The surface this nanobody covers is made of helices and an adjoining loop, rich in acidic side chains with hydrophobic ones among them. It belongs to an interleukin family protein from the amphibian group Batrachia. None of these binders has been made or assayed, so structures and outcomes alike are computed.

Target: MMRCLCLLPAILAISVTADFGRPAADPEEGCAHVSSVFPSMLRELRNTFDKVKDYFQMKDNNLDTILLRDDLLEDFKGQLGCHSVSEMLRFYLDEVLPKANSQNKSIEQTVNFIGNTLFELRHMLKRCHRFLACEKRTKTIRQIKETYSKMEDNGINKAMGEFDIFIDYIEEYLMSKKR

Starting nanobody: QVQLVESGGGLVQAGGSLRLSCAVSGRTFRINAVGWFRQAPGKEREFVAGILVSDGSTYVADSAKGRFTISRDNAKNSVYLQMDSLKPEDTALYYCAAAIHDLKRYLRKALYYNYWGQGTQVTVSS

Predicted starting complex, target first:
């Protein structure tokens, strides 16, 4: 009765109660159209982020700390991978991007575009029914949020400065689901 | 995975020049940044120069600006550090490192690098 599993392409059956944990779709068919658009979406995110990458990385005053370590990638590839990906997308959408957007008028439009694209990406992943119903947060994501919070205002610059590391990890997650 | 092999170190007089080479082999298509670091005895490893694969942009530490140049030869999968106007303070073990991420400004920090060579000794005599 594990409701924490998130597998792409997971079978999410419609049960007599649809949220019962039964697979609803064939794992291999569940996100076919999603996999077809991901390469262009990630390329678009990388190209857009290149416009503001120097801005955030130059403002990042704590270069002895890495926020997005390799253990996040391990989580993405693990059993809770789609949950971990969803939680990190929420972190950027809800915590990081709103504050980054307000830092400078000249980057506002670029940051808004990143946010809109991430929102669409998360929406597409949810529609595949690959997100776990599990409320349990991984140790890795808890540590990322703690490290971010301890850096106070610099946390924004650090999290945005490592944004394309985040995109690289999402890409690895998506490639691991394609086979 | 990825292997890095440095060469070109040695003994040189102050004011002289050396060219270090870093041969990159293995899954080289995954490498998006290459950096040179150095470590003198009793000191922490420090950034010297780095190059981004994506656009060829180069970065050089303030202590080496105007004296050191980093370049890349795509055909040979090699990265070079040209060191001119060498000073005794440049004496160190020089490491080549590679990262799988497009580090940009983070290329100055060793903790962002995934692969490391064994190092080549540079000794600058007075």
């Amino acid at each position: 009765m594990m409701r924490c599993l998130c597998l792409l392409p997971a079978i999410l059956a419609i049960s007599v109660t649809a949220d019962f944990g039964r697979p609803a779709a064939d794992p291999e068919e569940g996100c076919a159209h999603v996999s077809s658009v991901f390469p262009s979406m990630l390329r678009e995110l990388r190209n857009t982020f290149d416009k503001v990458k120097d801005y955030f990385q130059m403002k990042d005053n704590n270069l002895d700390t890495i926020l997005l370590r390799d253990d996040l990638l391990e989580d993405f590839k693990g059993q809770l991978g789609c949950h971990s990906v969803s939680e990190m997308l929420r972190f950027y959408l809800d915590e990081v991007l709103p504050k980054a957007n307000s830092q400078n008028k000249s980057i506002e439009q670029t940051v808004n575009f990143i946010g809109n694209t991430l929102f669409e990406l998360r929406h597409m992943l949810k529609r595949c029914h690959r997100f776990l119903a599990c409320e349990k947060r991984t140790k890795t994501i808890r540590q990322i949020k703690e490290t971010y919070s301890k850096m106070e205002d610099n946390g924004i610059n650090k999290a945005m400065g490592e944004f394309d590391i985040f995109i690289d990890y999402i890409e690895e997650y998506l490639m691991s689901k394609k086979r | 995975q990825v292997q890095l092999v440095e060469s070109g170190g040695g003994l040189v007089q102050a004011g002289g020049s050396l060219r270090l080479s870093c041969a990159v082999s293995g899954r080289t298509f995954r490498i998006n940044a290459v950096g040179w670091f150095r470590q003198a005895p009793g000191k922490e490893r420090e950034f010297v120069a780095g190059i981004l694969v994506s656009d060829g942009s180069t970065y050089v530490a303030d202590s080496a600006k105007g004296r050191f140049t980093i370049s890349r030869d795509n055909a040979k999968n090699s990265v070079y550090l040209q060191m001119d106007s060498l000073k005794p303070e440049d004496t160190a073990l020089y490491y080549c490192a590679a990262a799988i991420h497009d580090l940009k400004r983070y290329l100055r920090k060793a903790l962002y690098y995934n692969y490391w060579g064994q190092g080549t000794q540079v000794t600058v005599s007075s």

Numbering is sequential along each chain and follows no antibody scheme. Every mutation is in the binder, and each variant is built on and compared with the incumbent, the best design so far.

## Serine at 102

What does p.Asp102Ser do? In CDR3, Asp102 holds the target's Lys53 by a salt bridge and a backbone hydrogen bond, while lying near the target's like-charged Asp164.

The calculation strongly disfavors it. Serine makes no lasting contact, the nanobody shifts, and Tyr106 loses its hydrogen bond to the target's Asp60. New contacts elsewhere do not compensate. Aspartate may help hold the loop in register.

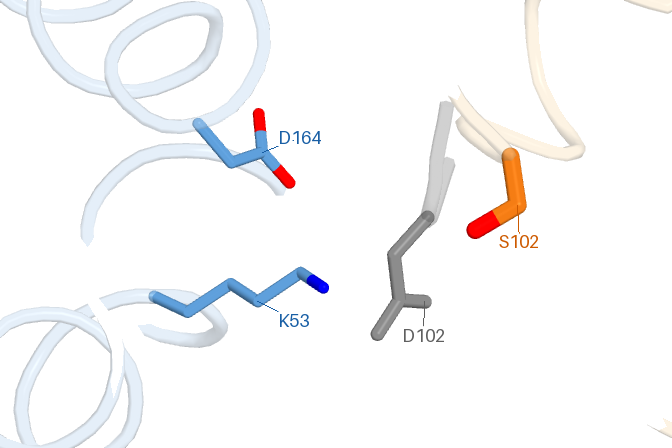
The site of p.Asp102Ser, with the old side chain gray, the new one orange, and the target's Lys53 and Asp164 blue. In every panel, a dashed line is a polar contact in that particular model; the discussion ignores those that don't recur across predictions.

## Positions 30 and 106

How do p.Arg30His and p.Tyr106Lys fare together? Arg30, in CDR1, forms a salt bridge with the target's Glu172. Tyr106, in CDR3, rests against the target's Gln57, Asp60, Leu63, Gly161 and Glu162, hydrogen bonding to Asp60.

The pair is predicted to be severely damaging, leaving no reliable binding arrangement. Histidine is mostly uncharged and lysine lacks a ring, so either could be responsible.

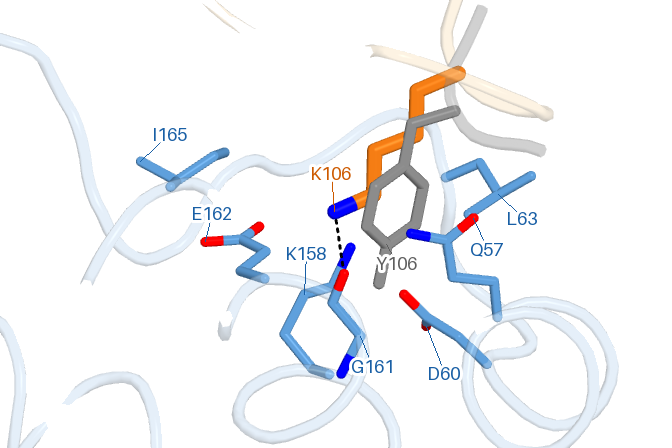
A view of p.Tyr106Lys with target residues including Gln57, Asp60, Leu63 and Glu162.

## Positions 105 and 106

What about p.Arg105Pro with p.Tyr106His? Next to that same tyrosine, Arg105 lies against the target's Gln57 and Met58, its backbone hydrogen bonding to Gln57.

This variant is heavily disfavored and cannot be placed with confidence. Proline may distort the backbone, or histidine may be too short to replace tyrosine.

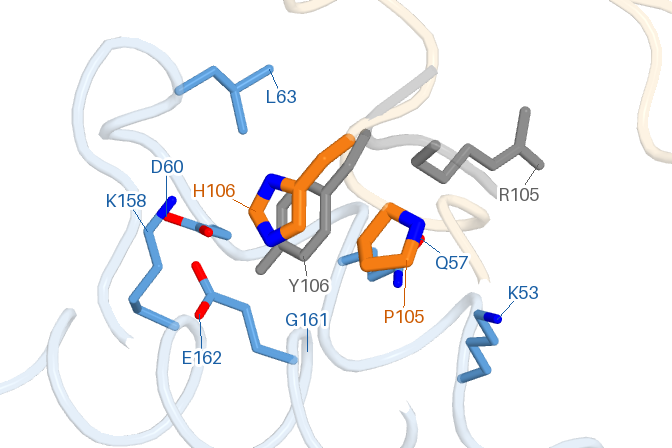
The mutations p.Arg105Pro and p.Tyr106His, overlaid on the incumbent's pose near the target's Gln57, Asp60 and Leu63.

## Phenylalanine at 101

Can one ring replace another in p.His101Phe? His101 sits against the target's Ile165, Asp168 and Tyr169 and hydrogen bonds to Asp168.

The predicted damage is large, and the complex becomes uncertain. Phenylalanine has no ring nitrogen to offer the aspartate, which suggests that this site needs polarity as well as shape.

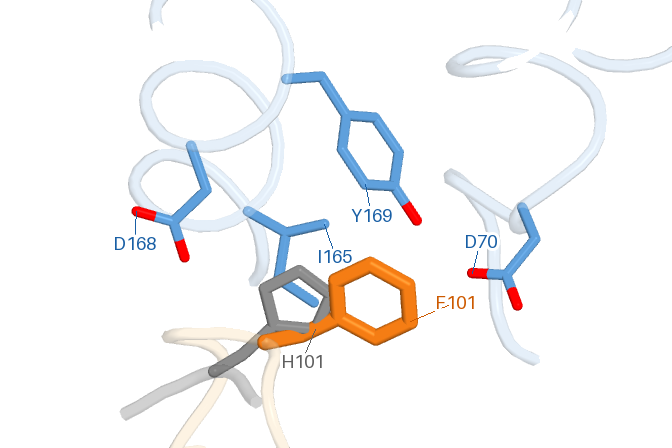
An overlay of p.His101Phe on the incumbent's pose, with the target's Ile165, Asp168 and Tyr169.

## Phenylalanine at 103

What follows from p.Leu103Phe? Leu103 only grazes the target's Gln57.

The calculation goes sharply against it and finds no dependable arrangement. So faint a contact does not explain this; perhaps leucine supports the shape of CDR3.

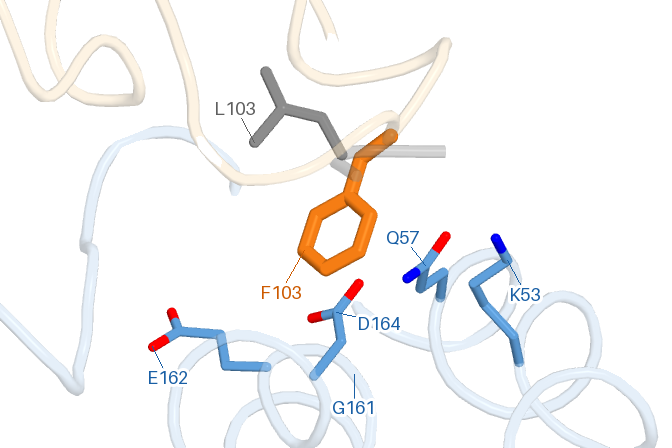
A close-up of p.Leu103Phe with target residues including Lys53, Gln57 and Asp164.

## Aspartate at 112

Where does p.Tyr112Asp lead? Tyr112 nestles against the target's Ile66, Glu162 and Ile165, with hydrogen bonds to Lys158 and Glu162.

It is predicted to be very damaging, with no trustworthy pose. Aspartate probably leaves the isoleucines uncovered while bringing negative charge toward the glutamate.

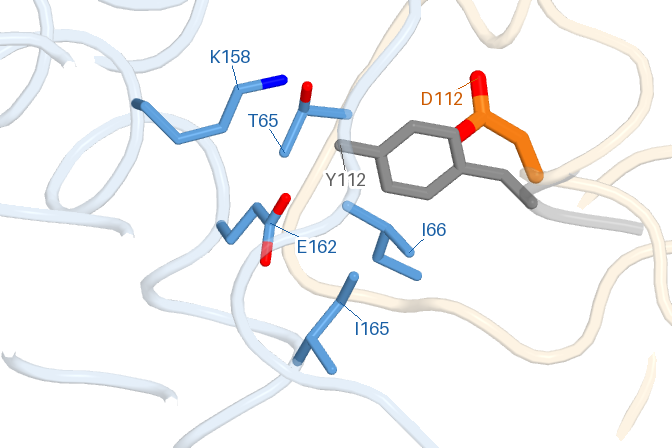
The mutation p.Tyr112Asp laid onto the incumbent's pose, beside the target's Ile66, Lys158, Glu162 and Ile165.

## Threonine at 30

How does p.Arg30Thr perform? It replaces the arginine paired with the target's Glu172.

The variant is strongly disfavored, and its placement is unresolved. Short, neutral threonine cannot form that salt bridge, which is the likely cause.

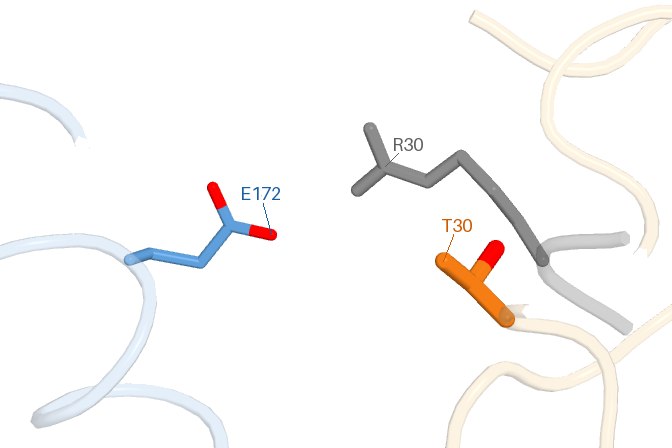
The site of p.Arg30Thr and the target's Glu172.

## Methionine at 103

What happens with p.Leu103Met, where a flexible chain replaces the leucine brushing the target's Gln57?

Heavy damage is predicted, and no convincing complex emerges. Methionine is hydrophobic and similar in size, so leucine's branched shape may be what matters, though the contacts cannot say.

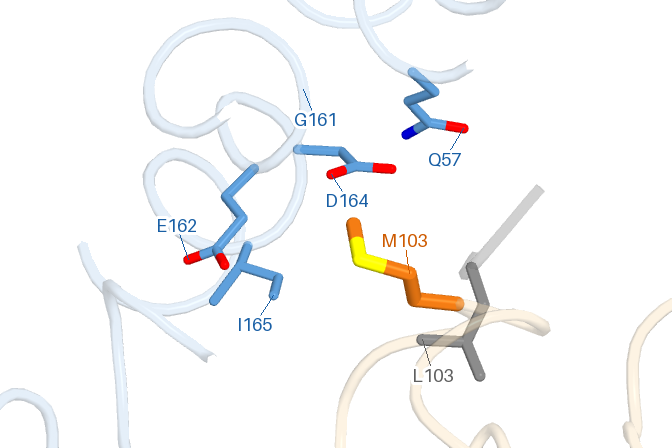
A view of p.Leu103Met with target residues including Gln57, Glu162 and Ile165.

## Positions 103 and 106

What comes of p.Leu103Asp with p.Tyr106Trp? Leucine skims the target's Gln57, while tyrosine lies between the target's helices and loop, bonded to Asp60.

The calculation disfavors the pair by a wide margin and settles on no credible pose. Added negative charge may suit this acidic surface poorly, and tryptophan is bulkier and lacks the hydroxyl, but their effects cannot be separated.

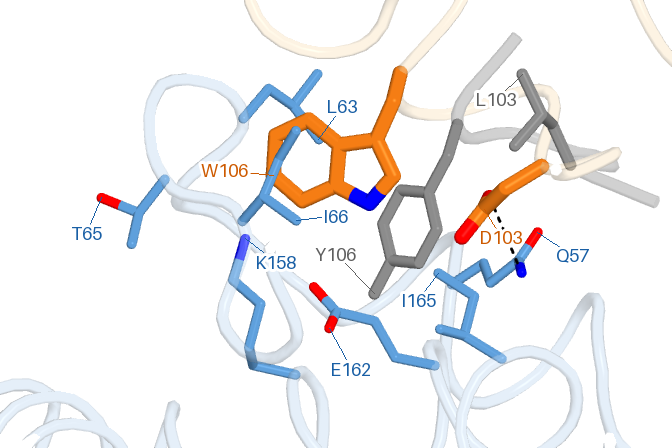
The mutations p.Leu103Asp and p.Tyr106Trp with target residues including Gln57, Leu63 and Glu162.

## Phenylalanine at 111

What is the effect of p.Leu111Phe? Leu111 leans on the target's loop at Asp64, Thr65 and Ile66.

It is predicted to do serious damage, leaving the binding geometry in doubt. The larger ring may not fit against this loop.

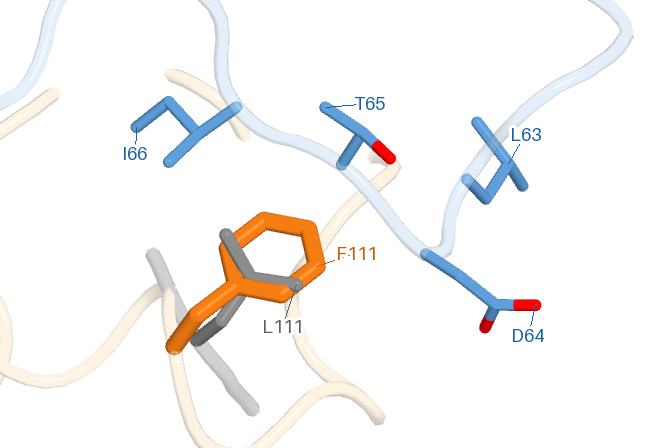
A close-up of p.Leu111Phe with the target's Leu63, Asp64, Thr65 and Ile66.

## Positions 30 and 109

How do p.Arg30Gly and p.Lys109Leu combine? Arg30 pairs with the target's Glu172, while Lys109 touches the target's Leu63 and forms a salt bridge with Asp64.

They are greatly disfavored, and the nanobody finds no secure placement. The threonine variant suggests that losing Arg30 could suffice, so leucine's own effect remains unknown.

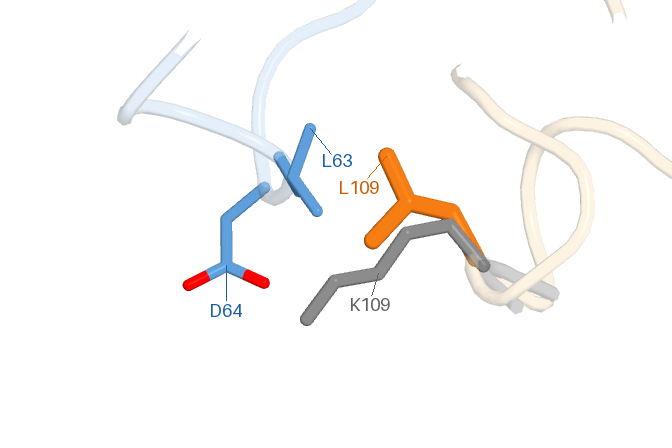
An overlay of p.Lys109Leu on the incumbent's pose, near the target's Leu63 and Asp64.

## Lysine at 30

And p.Arg30Lys, which offers the target's Glu172 a different basic partner?

This is predicted to be tolerated, about level with the incumbent, which stays. Lysine keeps the salt bridge that histidine, threonine and glycine are ill suited to make, so a long, positive side chain appears to be the requirement.

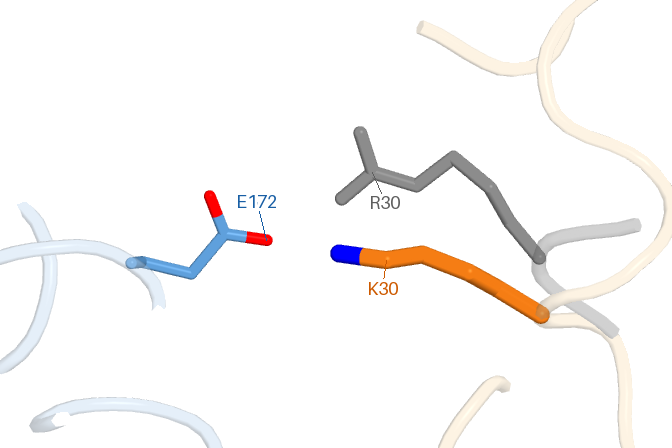
The site of p.Arg30Lys and the target's Glu172.

## Positions 108 and 111

What do p.Arg108Val and p.Leu111Pro bring? Arg108 has no persistent target contact, and Leu111 lies along the target's Asp64, Thr65 and Ile66.

The calculation favors the pair, and this variant becomes the incumbent. Val108 stays clear of the target, while Pro111 meets Asp64 and Ile66. Arg105 gains contact with the target's Asp54, and Lys109 engages the target's Asp60 and Asn62. Tyr106 loses touch with the target's Leu63.

Asp102 gives up both its salt bridge and its closeness to the target's Asp164, so that bridge alone probably does not explain the serine result. Compact proline may fit where phenylalanine does not and stiffen CDR3, but neither mutation can be credited alone.

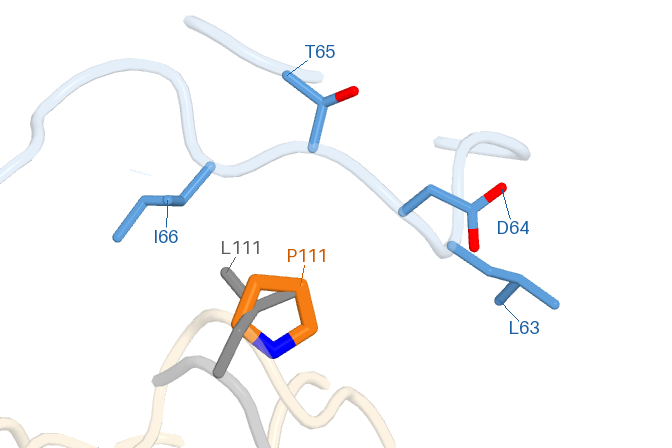
A view of p.Leu111Pro with the target's Leu63, Asp64, Thr65 and Ile66.

## Phenylalanine at 103 in the new setting

How does p.Leu103Phe fare alongside Val108 and Pro111? Leucine now lightly touches the target's Lys53 and Gln57.

Again the prediction is severe damage, with no reliable complex. The contacts still offer no explanation, but the repetition supports a structural role for leucine.

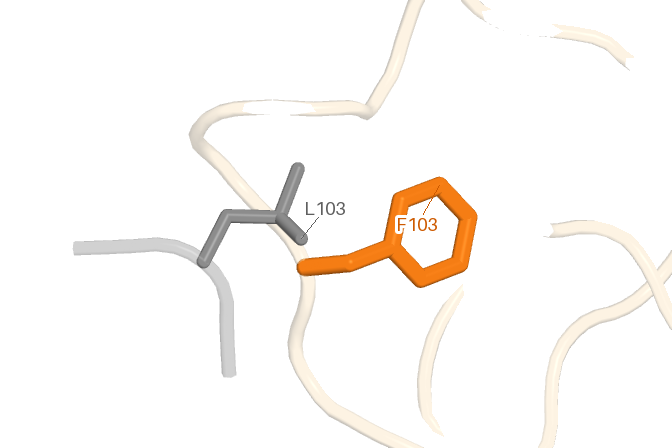
A close-up of p.Leu103Phe, with no target residue near enough to be drawn.

## Arginine at 104

What changes with p.Lys104Arg? Lys104 rests against the target's Lys53 and Asp54, forming a salt bridge with the latter.

The mutation is predicted to be advantageous and is carried forward. Arginine keeps those contacts and adds a salt bridge to the target's Asp50. Its broad guanidinium group can span both aspartates, which apparently outweighs approaching the positive charge of Lys53.

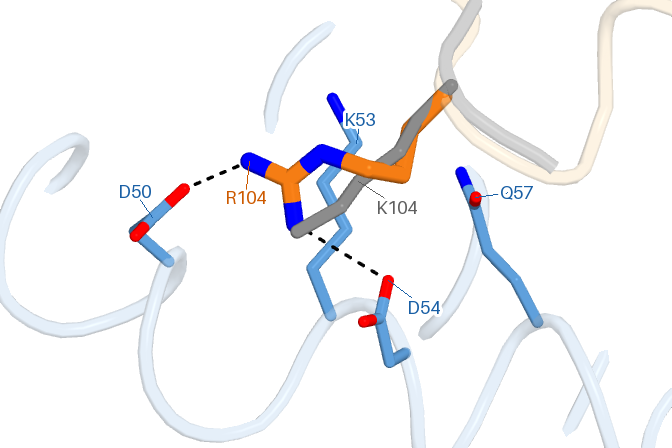
The site of p.Lys104Arg with the target's Asp50, Lys53, Asp54 and Gln57.

## Alanine at 109

What does p.Lys109Ala do? Lys109 now forms a salt bridge with the target's Asp60, hydrogen bonds to the backbone of Asp60 and Asn62, and touches Leu63. It also lies near the target's like-charged Lys158.

The calculation favors alanine, which joins the incumbent. It only brushes the target's Leu63, and Tyr106 regains contact with that leucine. Relief of repulsion and more room for the tyrosine may be worth more than the lost polar bonds.

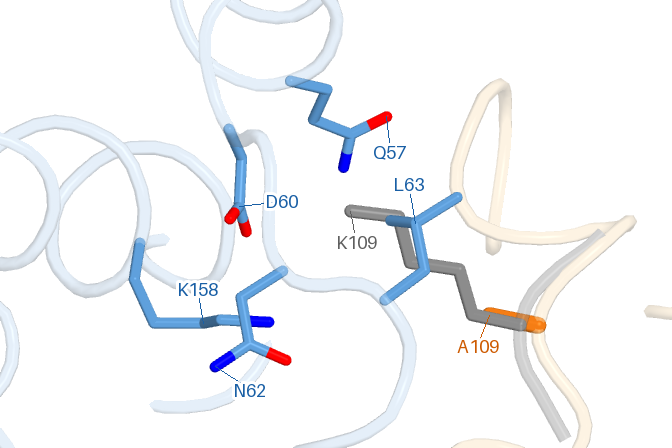
A view of p.Lys109Ala with target residues including Asp60, Asn62, Leu63 and Lys158.

## Positions 100 and 105

How do p.Ile100Val and p.Arg105Gly turn out? Ile100 makes no regular target contact. Arg105 forms a salt bridge with the target's Asp54, lies against Gln57 and Met58, and bonds to Gln57 through its backbone.

The pair is predicted to be tolerated, with essentially no change, and the incumbent stands. Val100 remains out of contact, Gly105 keeps only the backbone bond, and Tyr106 gains contact with the target's Glu162. The backbone may therefore matter more than the side chain at 105, consistent with the earlier proline variant.

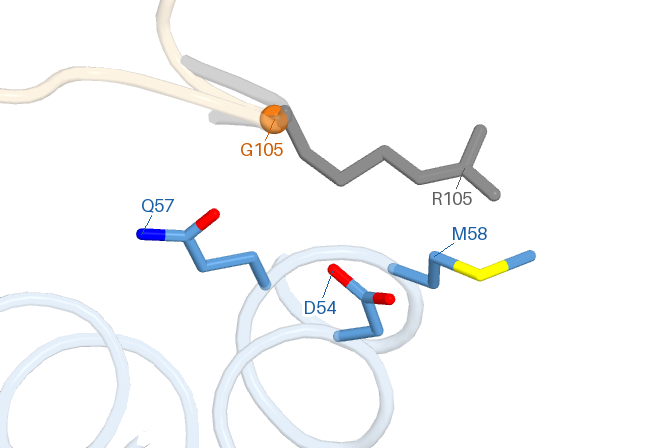
A close-up of p.Arg105Gly with the target's Asp54, Gln57 and Met58.

## What this target wants

The best design carries p.Lys104Arg, p.Arg108Val, p.Lys109Ala and p.Leu111Pro. The calculation favors it far above the start and models its interface with confidence.

Final nanobody: QVQLVESGGGLVQAGGSLRLSCAVSGRTFRINAVGWFRQAPGKEREFVAGILVSDGSTYVADSAKGRFTISRDNAKNSVYLQMDSLKPEDTALYYCAAAIHDLRRYLVAAPYYNYWGQGTQVTVSS

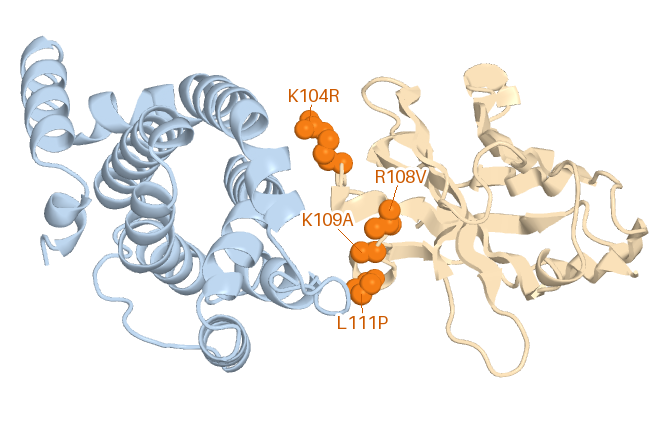
The whole final complex, target pale blue and binder pale orange, with side chains that differ from the start as orange spheres.

The predictions favor positive charge aimed at the target's acidic helices: arginine or lysine at binder position 30 for Glu172, and arginine at 104 for Asp50 and Asp54. They favor polar rings in CDR3, with His101 at the target's Asp168, Tyr112 over its Ile66 and Ile165, and Tyr106 at its Asp60, although that tyrosine is never changed alone. Asp102 and Leu103 are best kept, possibly for loop shape, as is the backbone bond from 105 to the target's Gln57.

Beside the target's loop, they favor compact residues: alanine at 109, and proline at 111 together with valine at 108. They disfavor a neutral residue at 30, a nonpolar ring at 101, aspartate at 112, extra bulk at 111, and lysine at 109 near the target's Lys158.